The target was the acyl carrier protein of Novosphingobium sp. B1.

Target sequence: MTLPDYITRYLRNPLICPRQDRITDPLATWSDLGMHDGARDLARWEIAMLIEDETGCPMIADDVIEKWETLADVAEAAMWFEGVVV

Starting binder: MSLREEIIEALDEIEENAKSIEEGVEEFVKFLESKGIDVDTDVYAVVYTFFTAFGLAAKGAGGKMTDEQKEYNKDRIREVLIKYMDSVIEKLQ

Folding the sequences together gives this model.
């Protein structure tokens, strides 16, 4: 399972994700990516908006977004919304 | 007016006037430094992430969001930044 390109482009910014060597690890947490604590909620919200834009989902629920801890969680969510929204 | 309130007002002005993410980040960093807040790499990363997220929320994710959804997302993102800045301000006092 791989991240969609539009999410990977976001993560490829070392200001957002200091551990660029970890963006291909599906088990990497926000902490493993080197994200600052203050930035993690922001990153979740931005990734959620990127998924909404790409898939046409109008609003991903807050309690879904808050559960994302690893890159695999994000990839699974992206696949799910791509498959649900026509 | 408190420093917290000054930060909120500066964000509102920059949000209204900035023409790019990079311009917004630069202006807010200048503001923070003018108030004696040390902008190290951690603070800079949070500020940068804020402006990328806020810009996407204001744009409405490619125009698919209603005005109501845009405001909700902007409010959520502002709350996260303000909460972070509260912790930064607390270290100065």

All structures and binding outcomes here were predictions, with no affinity measurements behind them.

The first trial changed binder alanine 53 to leucine. The alanine, in helix 3, lay against the target's Glu46 and shared a backbone hydrogen bond with it. Predicted binding was reduced, so the starting sequence remained the working design. Leucine also reached target Leu42, Trp45 and Met49 but lacked the hydrogen bond, suggesting too little room for it.

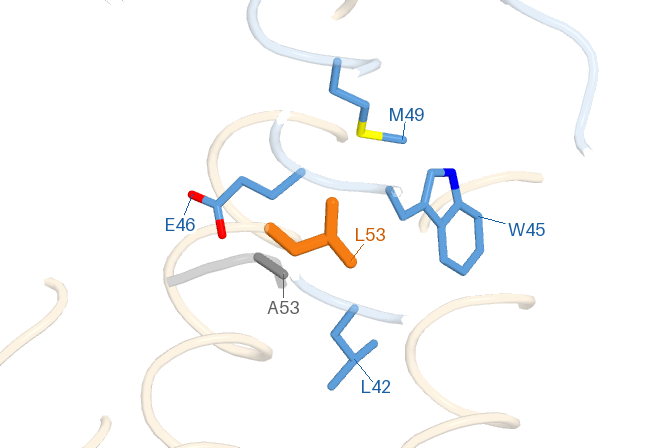
Alanine 53 to leucine near target Leu42, Trp45, Glu46 and Met49, with the old side chain gray, the new one orange and target residues blue. Throughout, dashed lines are the polar contacts of just the one model drawn; the description keeps to bonds found in a majority of the models.

Trial 2 changed threonine 52 to histidine, where the threonine had hydrogen-bonded to target Glu46. Predicted binding was greatly improved, and this became the working design. Histidine kept that bond and added contacts with target Tyr10 and Ile16. Its ring probably covered surface that threonine was too short to reach.

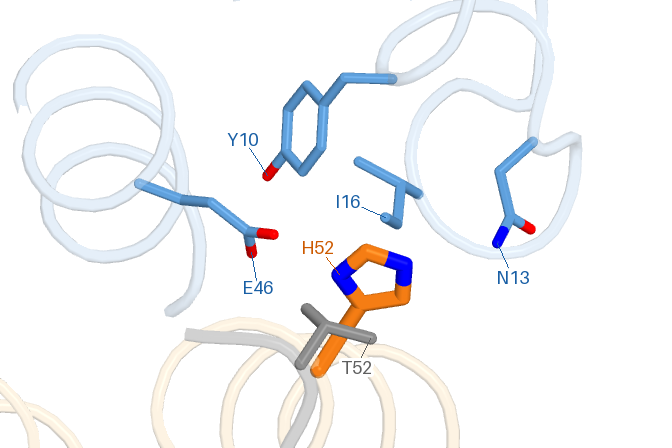
Threonine 52 to histidine, with target Tyr10, Ile16 and Glu46.

Trial 3 took asparagine 73 to leucine in helix 4, at a contact with target Met49. The model made this variant far less likely to bind, and it was dropped. Leucine touched both Met49 and Met59 of the target, so the contacts did not explain the loss.

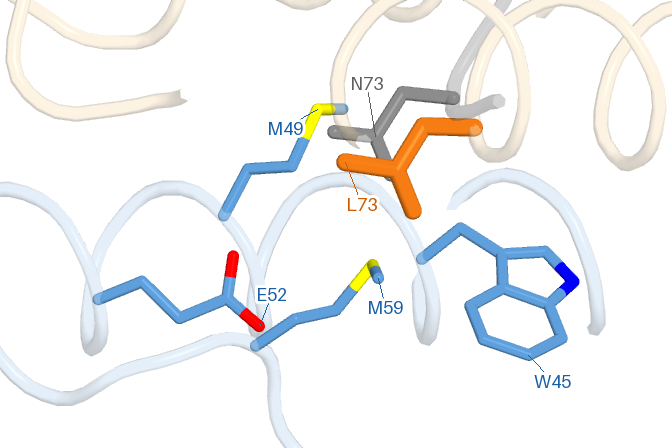
Asparagine 73 to leucine, with target Met49, Glu52 and Met59.

Trial 4 changed alanine 53 to glutamate, again beside target Glu46. The predicted effect was negative, and alanine stayed. Glutamate reached the same target residues as leucine had and bonded to the backbone of Glu46, but brought two negative charges together. Crowding could account for both results, with repulsion an added cost here.

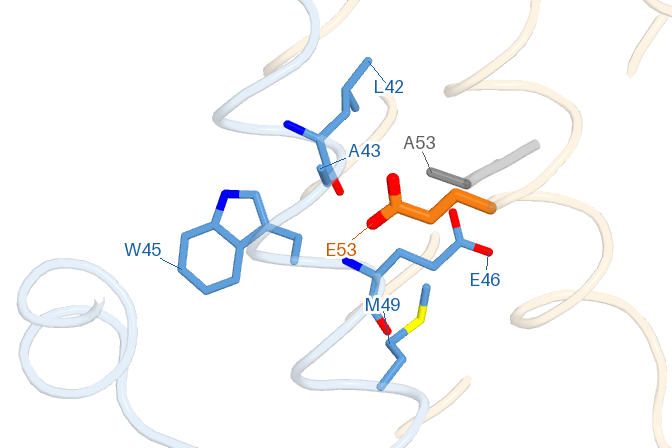
Alanine 53 to glutamate, with target Leu42, Trp45, Glu46 and Met49.

Trial 5 combined leucine 56 to methionine with arginine 76 to lysine. The leucine rested on target Glu46, Met49 and Leu50, while the arginine touched Trp45 and formed a salt bridge with Asp62. Predicted binding was essentially unchanged, and neither replacement was kept. Both preserved these contacts, consistent with their similar chemistry.

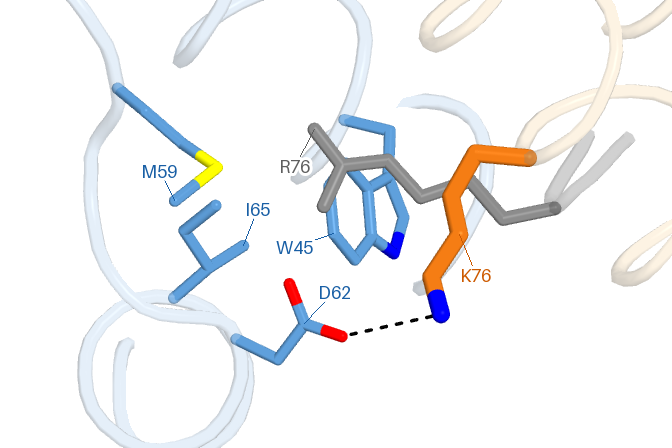
Arginine 76 to lysine, with target Trp45 and Asp62.

In trial 6, the replacement was threonine 49 to isoleucine, next to target Ala39 and Leu42. It was predicted to be damaging and was set aside. Isoleucine added target Ile16, but binder His52 lost that same contact and binder Ala53 lost its bond to Glu46. In this design, the larger side chain may have disturbed its neighbors.

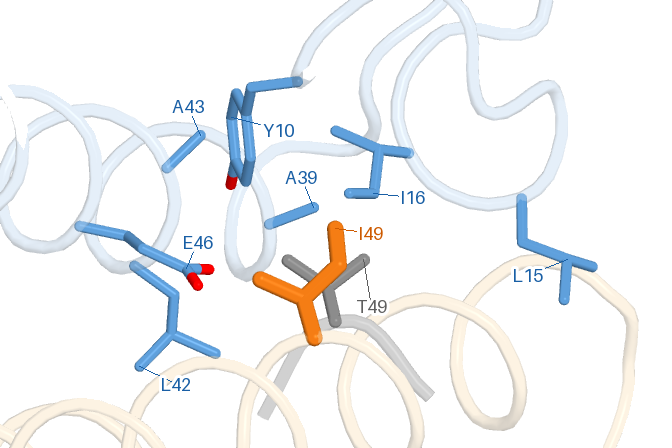
Threonine 49 to isoleucine, with target Ile16, Ala39 and Leu42.

Trial 7 changed valine 46 to methionine where helix 3 met target His36 and Gly38. Predicted binding was reduced, leaving valine in place. Methionine exchanged His36 for Ala39 and Leu42, while binder Phe50 lost touch with Leu42. A long side chain perhaps fitted poorly so near the target's backbone.

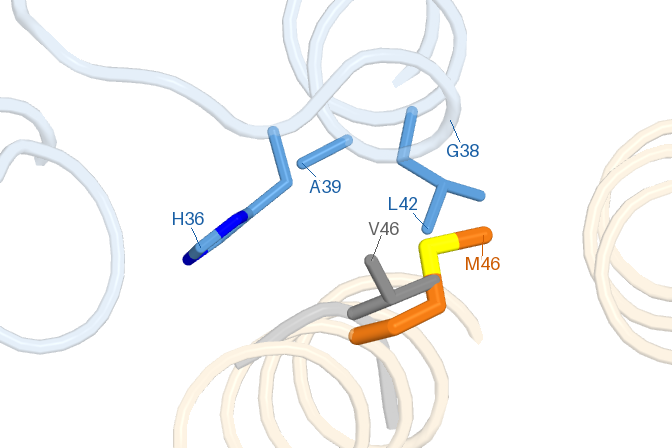
Valine 46 to methionine, with target His36, Gly38, Ala39 and Leu42.

Trial 8 paired lysine 64 to glutamine with isoleucine 77 to valine. The lysine, in a loop, bonded to the backbone of target Asp53, and the isoleucine touched Leu42, Trp45 and Met49. The pair was predicted to be tolerated, without a gain, and was not adopted. Glutamine bonded to target Asp53 and Glu54 and touched Gly56, while valine lost Met49. The effects may have been small or offsetting.

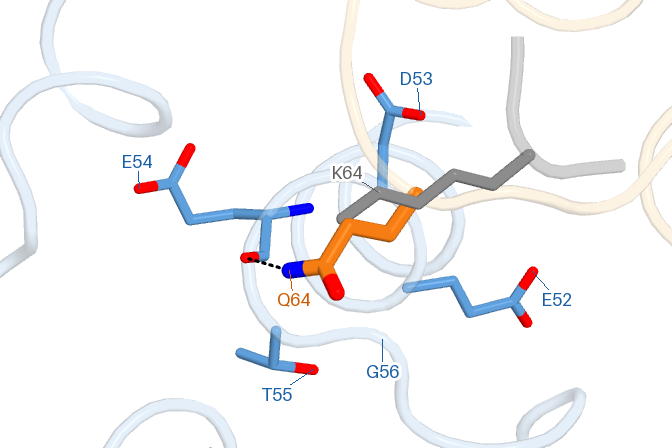
Lysine 64 to glutamine, with target Asp53, Glu54 and Gly56.

Trial 9 changed only lysine 64 to arginine, at that bond to target Asp53. Predicted binding stayed about level, so lysine remained. Arginine retained the bond and also leaned on Asp53, suggesting that several long polar side chains could serve here.

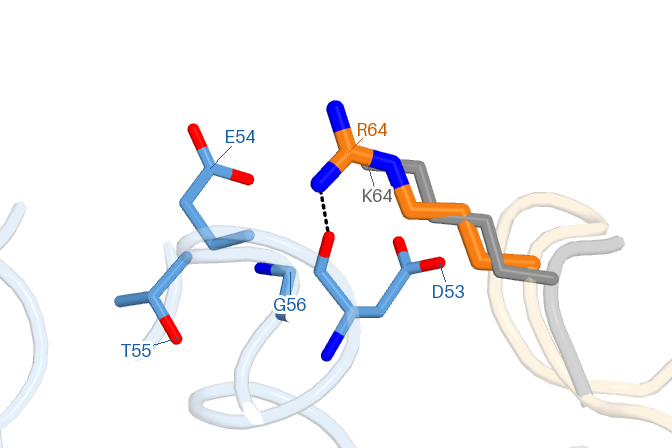
Lysine 64 to arginine, with target Asp53.

Trial 10 took tyrosine 48 to arginine. The tyrosine hydrogen-bonded to target Asn13 and lay against Asn13, Leu15 and Ile16. The predicted effect was strongly negative, and the replacement was discarded. Arginine kept only Leu15. A flexible, charged chain was probably a poor substitute for a phenol ring on this partly hydrophobic loop.

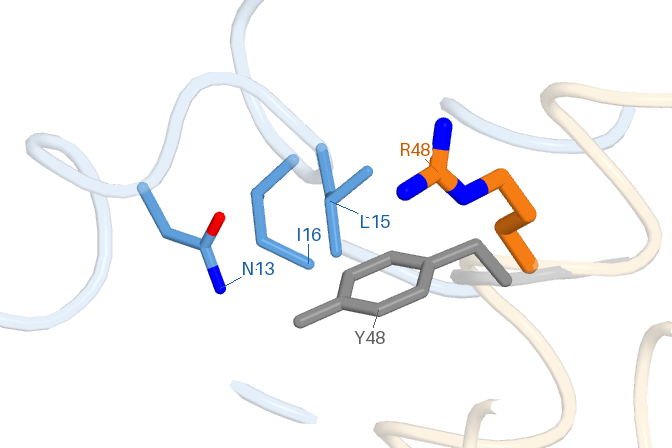
Tyrosine 48 to arginine, with target Asn13, Leu15 and Ile16.

Trial 11 changed threonine 41 to glutamine and aspartate 42 to threonine. The threonine had no stable target contact, and the aspartate touched target His36. By the model, binding was about as likely as before, and the working design stood. Both new residues touched His36, and Thr42 hydrogen-bonded to it, but these edge contacts apparently added little.

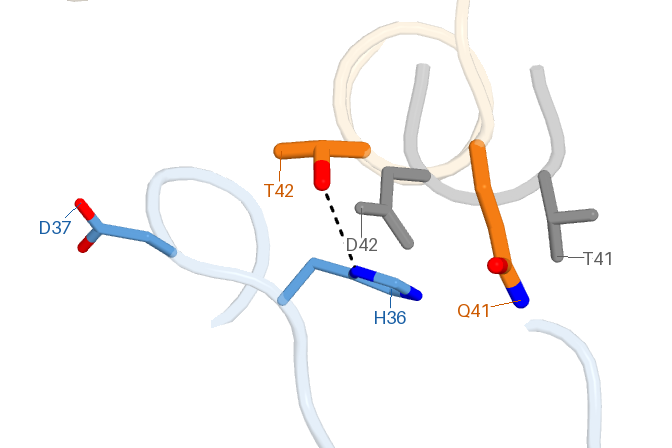
Threonine 41 to glutamine and aspartate 42 to threonine, with target His36 and Asp37.

Trial 12 changed isoleucine 77 to tryptophan, facing target Leu42, Trp45 and Met49. Predicted binding was sharply reduced, and isoleucine was retained. Tryptophan added target Glu46, but binder Ala53, Leu56 and Ala57 lost interactions with Glu46, Leu50 and Met49, respectively. The bulky ring likely pushed helix 3 away from the target.

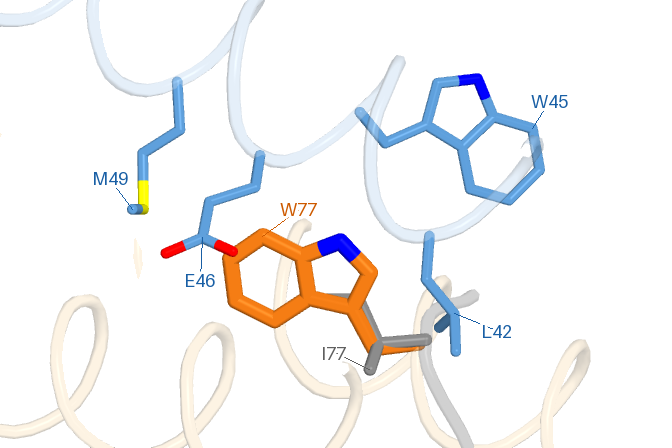
Isoleucine 77 to tryptophan, with target Leu42, Trp45, Glu46 and Met49.

Trial 13 combined valine 46 to alanine with valine 80 to isoleucine. The former valine touched target His36 and Gly38, the latter Asp41 and Leu42. The pair was predicted to be advantageous and entered the working design. Alanine touched only Gly38, while isoleucine extended to Trp45. Less bulk at one site and more at the other may have improved the fit, but neither was tested alone.

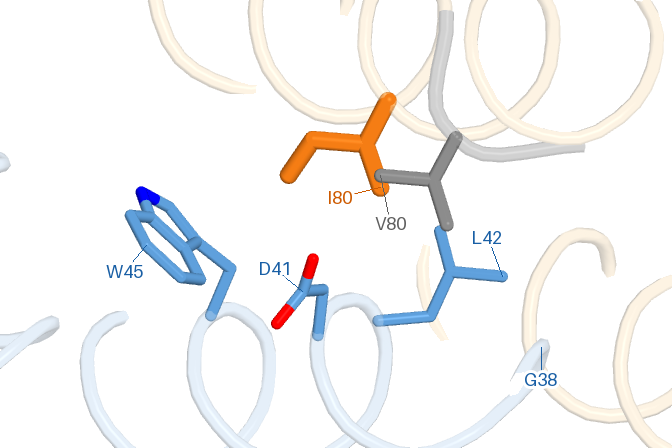
Valine 80 to isoleucine, with target Asp41, Leu42 and Trp45.

Trial 14 paired tyrosine 48 to tryptophan with tyrosine 84 to phenylalanine. Tyr48 bonded to target Asn13 and touched Leu15 and Ile16, while Tyr84 sat on target Gly38. The model judged the variant less likely to bind, and both tyrosines stayed. Phenylalanine kept Gly38, and tryptophan covered the loop without bonding to Asn13. Arginine had lost that bond too, hinting that it mattered, though either replacement could have contributed here.

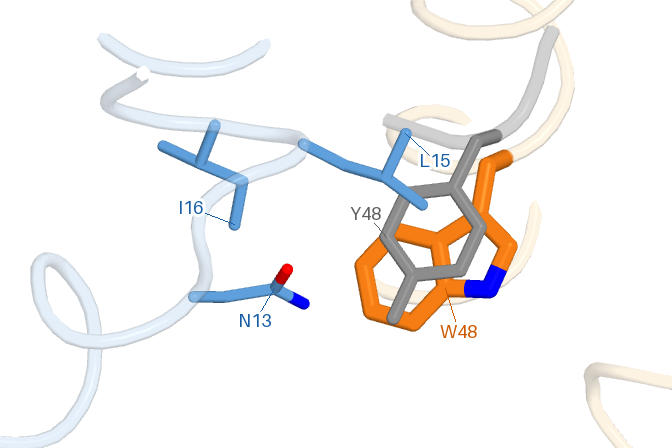
Tyrosine 48 to tryptophan, with target Asn13, Leu15 and Ile16.

Trial 15 changed alanine 53 to serine and arginine 76 to lysine. The alanine still met target Glu46. The arginine now touched Trp45, formed salt bridges with Glu52 and Asp62, and bonded to the backbone of Ile60. Predicted binding was practically unchanged, and neither was carried forward. Serine preserved alanine's contacts, probably by being small, and lysine kept Trp45 and Asp62, which apparently sufficed.

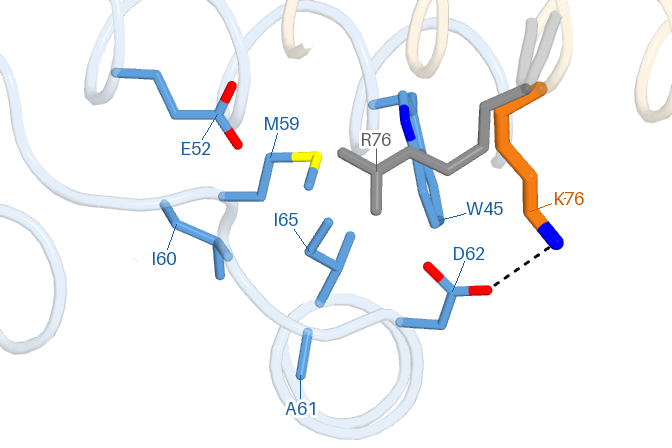
Arginine 76 to lysine, with target Trp45, Glu52, Ile60 and Asp62.

Trial 16 joined alanine 46 to leucine with asparagine 73 to tyrosine. The alanine touched target Gly38, and the asparagine now met Met49 and Met59 and hydrogen-bonded to Glu52. This pair was predicted to be highly damaging and was dropped. Leucine gained no contacts, while tyrosine kept Met49 and the Glu52 bond but traded Met59 for Trp45. Larger residues had fared poorly at both positions before, so either could have been responsible.

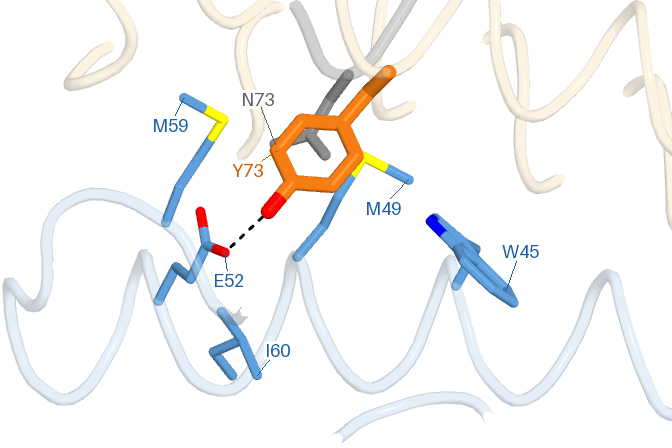
Asparagine 73 to tyrosine, with target Trp45, Met49, Glu52 and Met59.

Trial 17 changed methionine 65 to glutamate. This loop residue lay against target Met49, Glu52 and Asp53, with a backbone hydrogen bond to Asp53. Predicted binding was reduced, so methionine stayed. Glutamate made no lasting target contact, plausibly because the acidic surface repelled it.

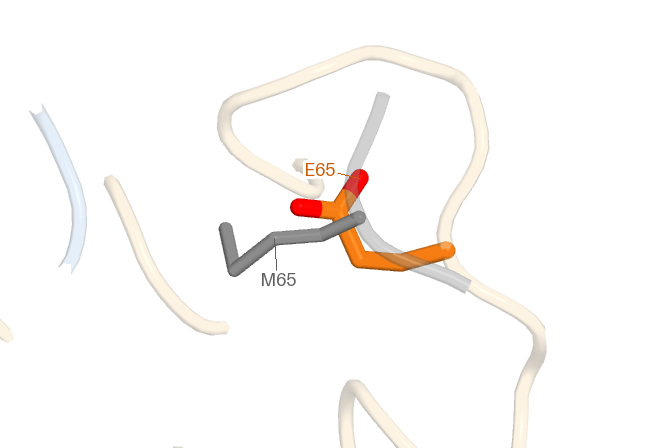
Methionine 65 to glutamate, with the old binder laid onto the new pose and no target residue near enough to draw.

Trial 18 revisited threonine 49 to isoleucine, with the threonine now touching target Leu42 and Ala43. The predicted effect was neutral, and threonine remained. Isoleucine added target Ile16 and Ala39. Binder Ala53 again lost its bond to Glu46, but His52 kept Ile16, which may explain the milder result than in trial 6.

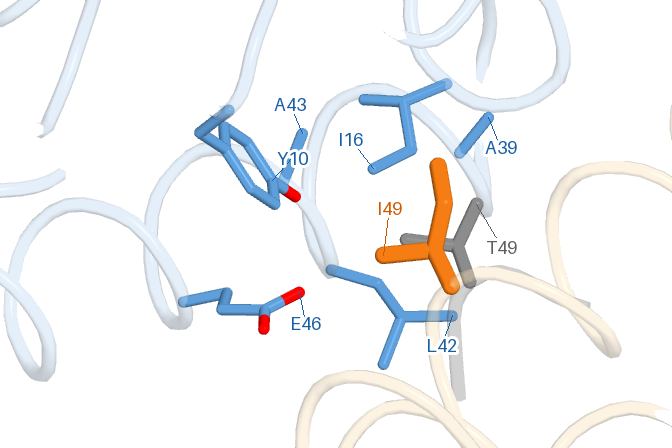
Threonine 49 to isoleucine, with target Ile16, Ala39, Leu42 and Ala43.

The best design came from trial 13 and carried threonine 52 to histidine, valine 46 to alanine and valine 80 to isoleucine. Its predicted binding was greatly improved over the start, and its interface was modelled with confidence.

Final binder: MSLREEIIEALDEIEENAKSIEEGVEEFVKFLESKGIDVDTDVYAAVYTFFHAFGLAAKGAGGKMTDEQKEYNKDRIREILIKYMDSVIEKLQ

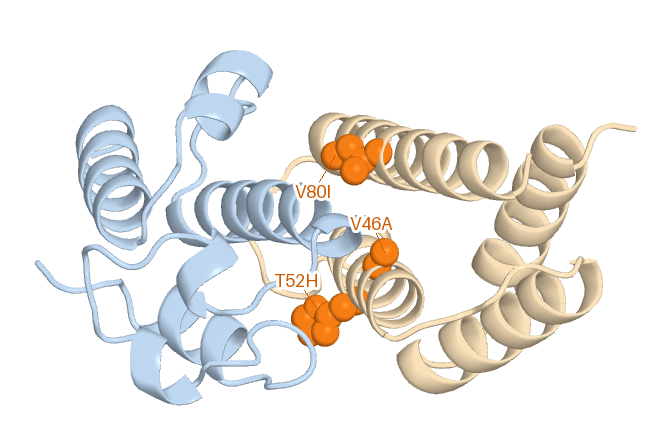
The final complex, with the target pale blue, the binder pale orange and side chains that differ from the start as orange spheres.

Overall, the predictions favored close fit over added contacts. On binder helix 3, they favored histidine at 52, bonding to target Glu46 while covering Tyr10 and Ile16, and tyrosine at 48, bonding to Asn13 beside Leu15 and Ile16. Binder positions 46 and 53 did best with small side chains, and isoleucine offered no advantage over threonine at 49.

The target's hydrophobic stretch of Leu42, Trp45, Met49 and Leu50 suited medium-sized nonpolar residues at binder positions 56, 65, 77 and 80. Alongside it, the model favored asparagine at 73 and accepted either positive residue at 76, opposite target Asp62. Binder positions 41, 42 and 64 tolerated the polar alternatives tried. The predictions argued against bulk at 46, 53, 73 and 77, arginine at 48, and negative charge at 53 or 65, facing the target's acidic residues.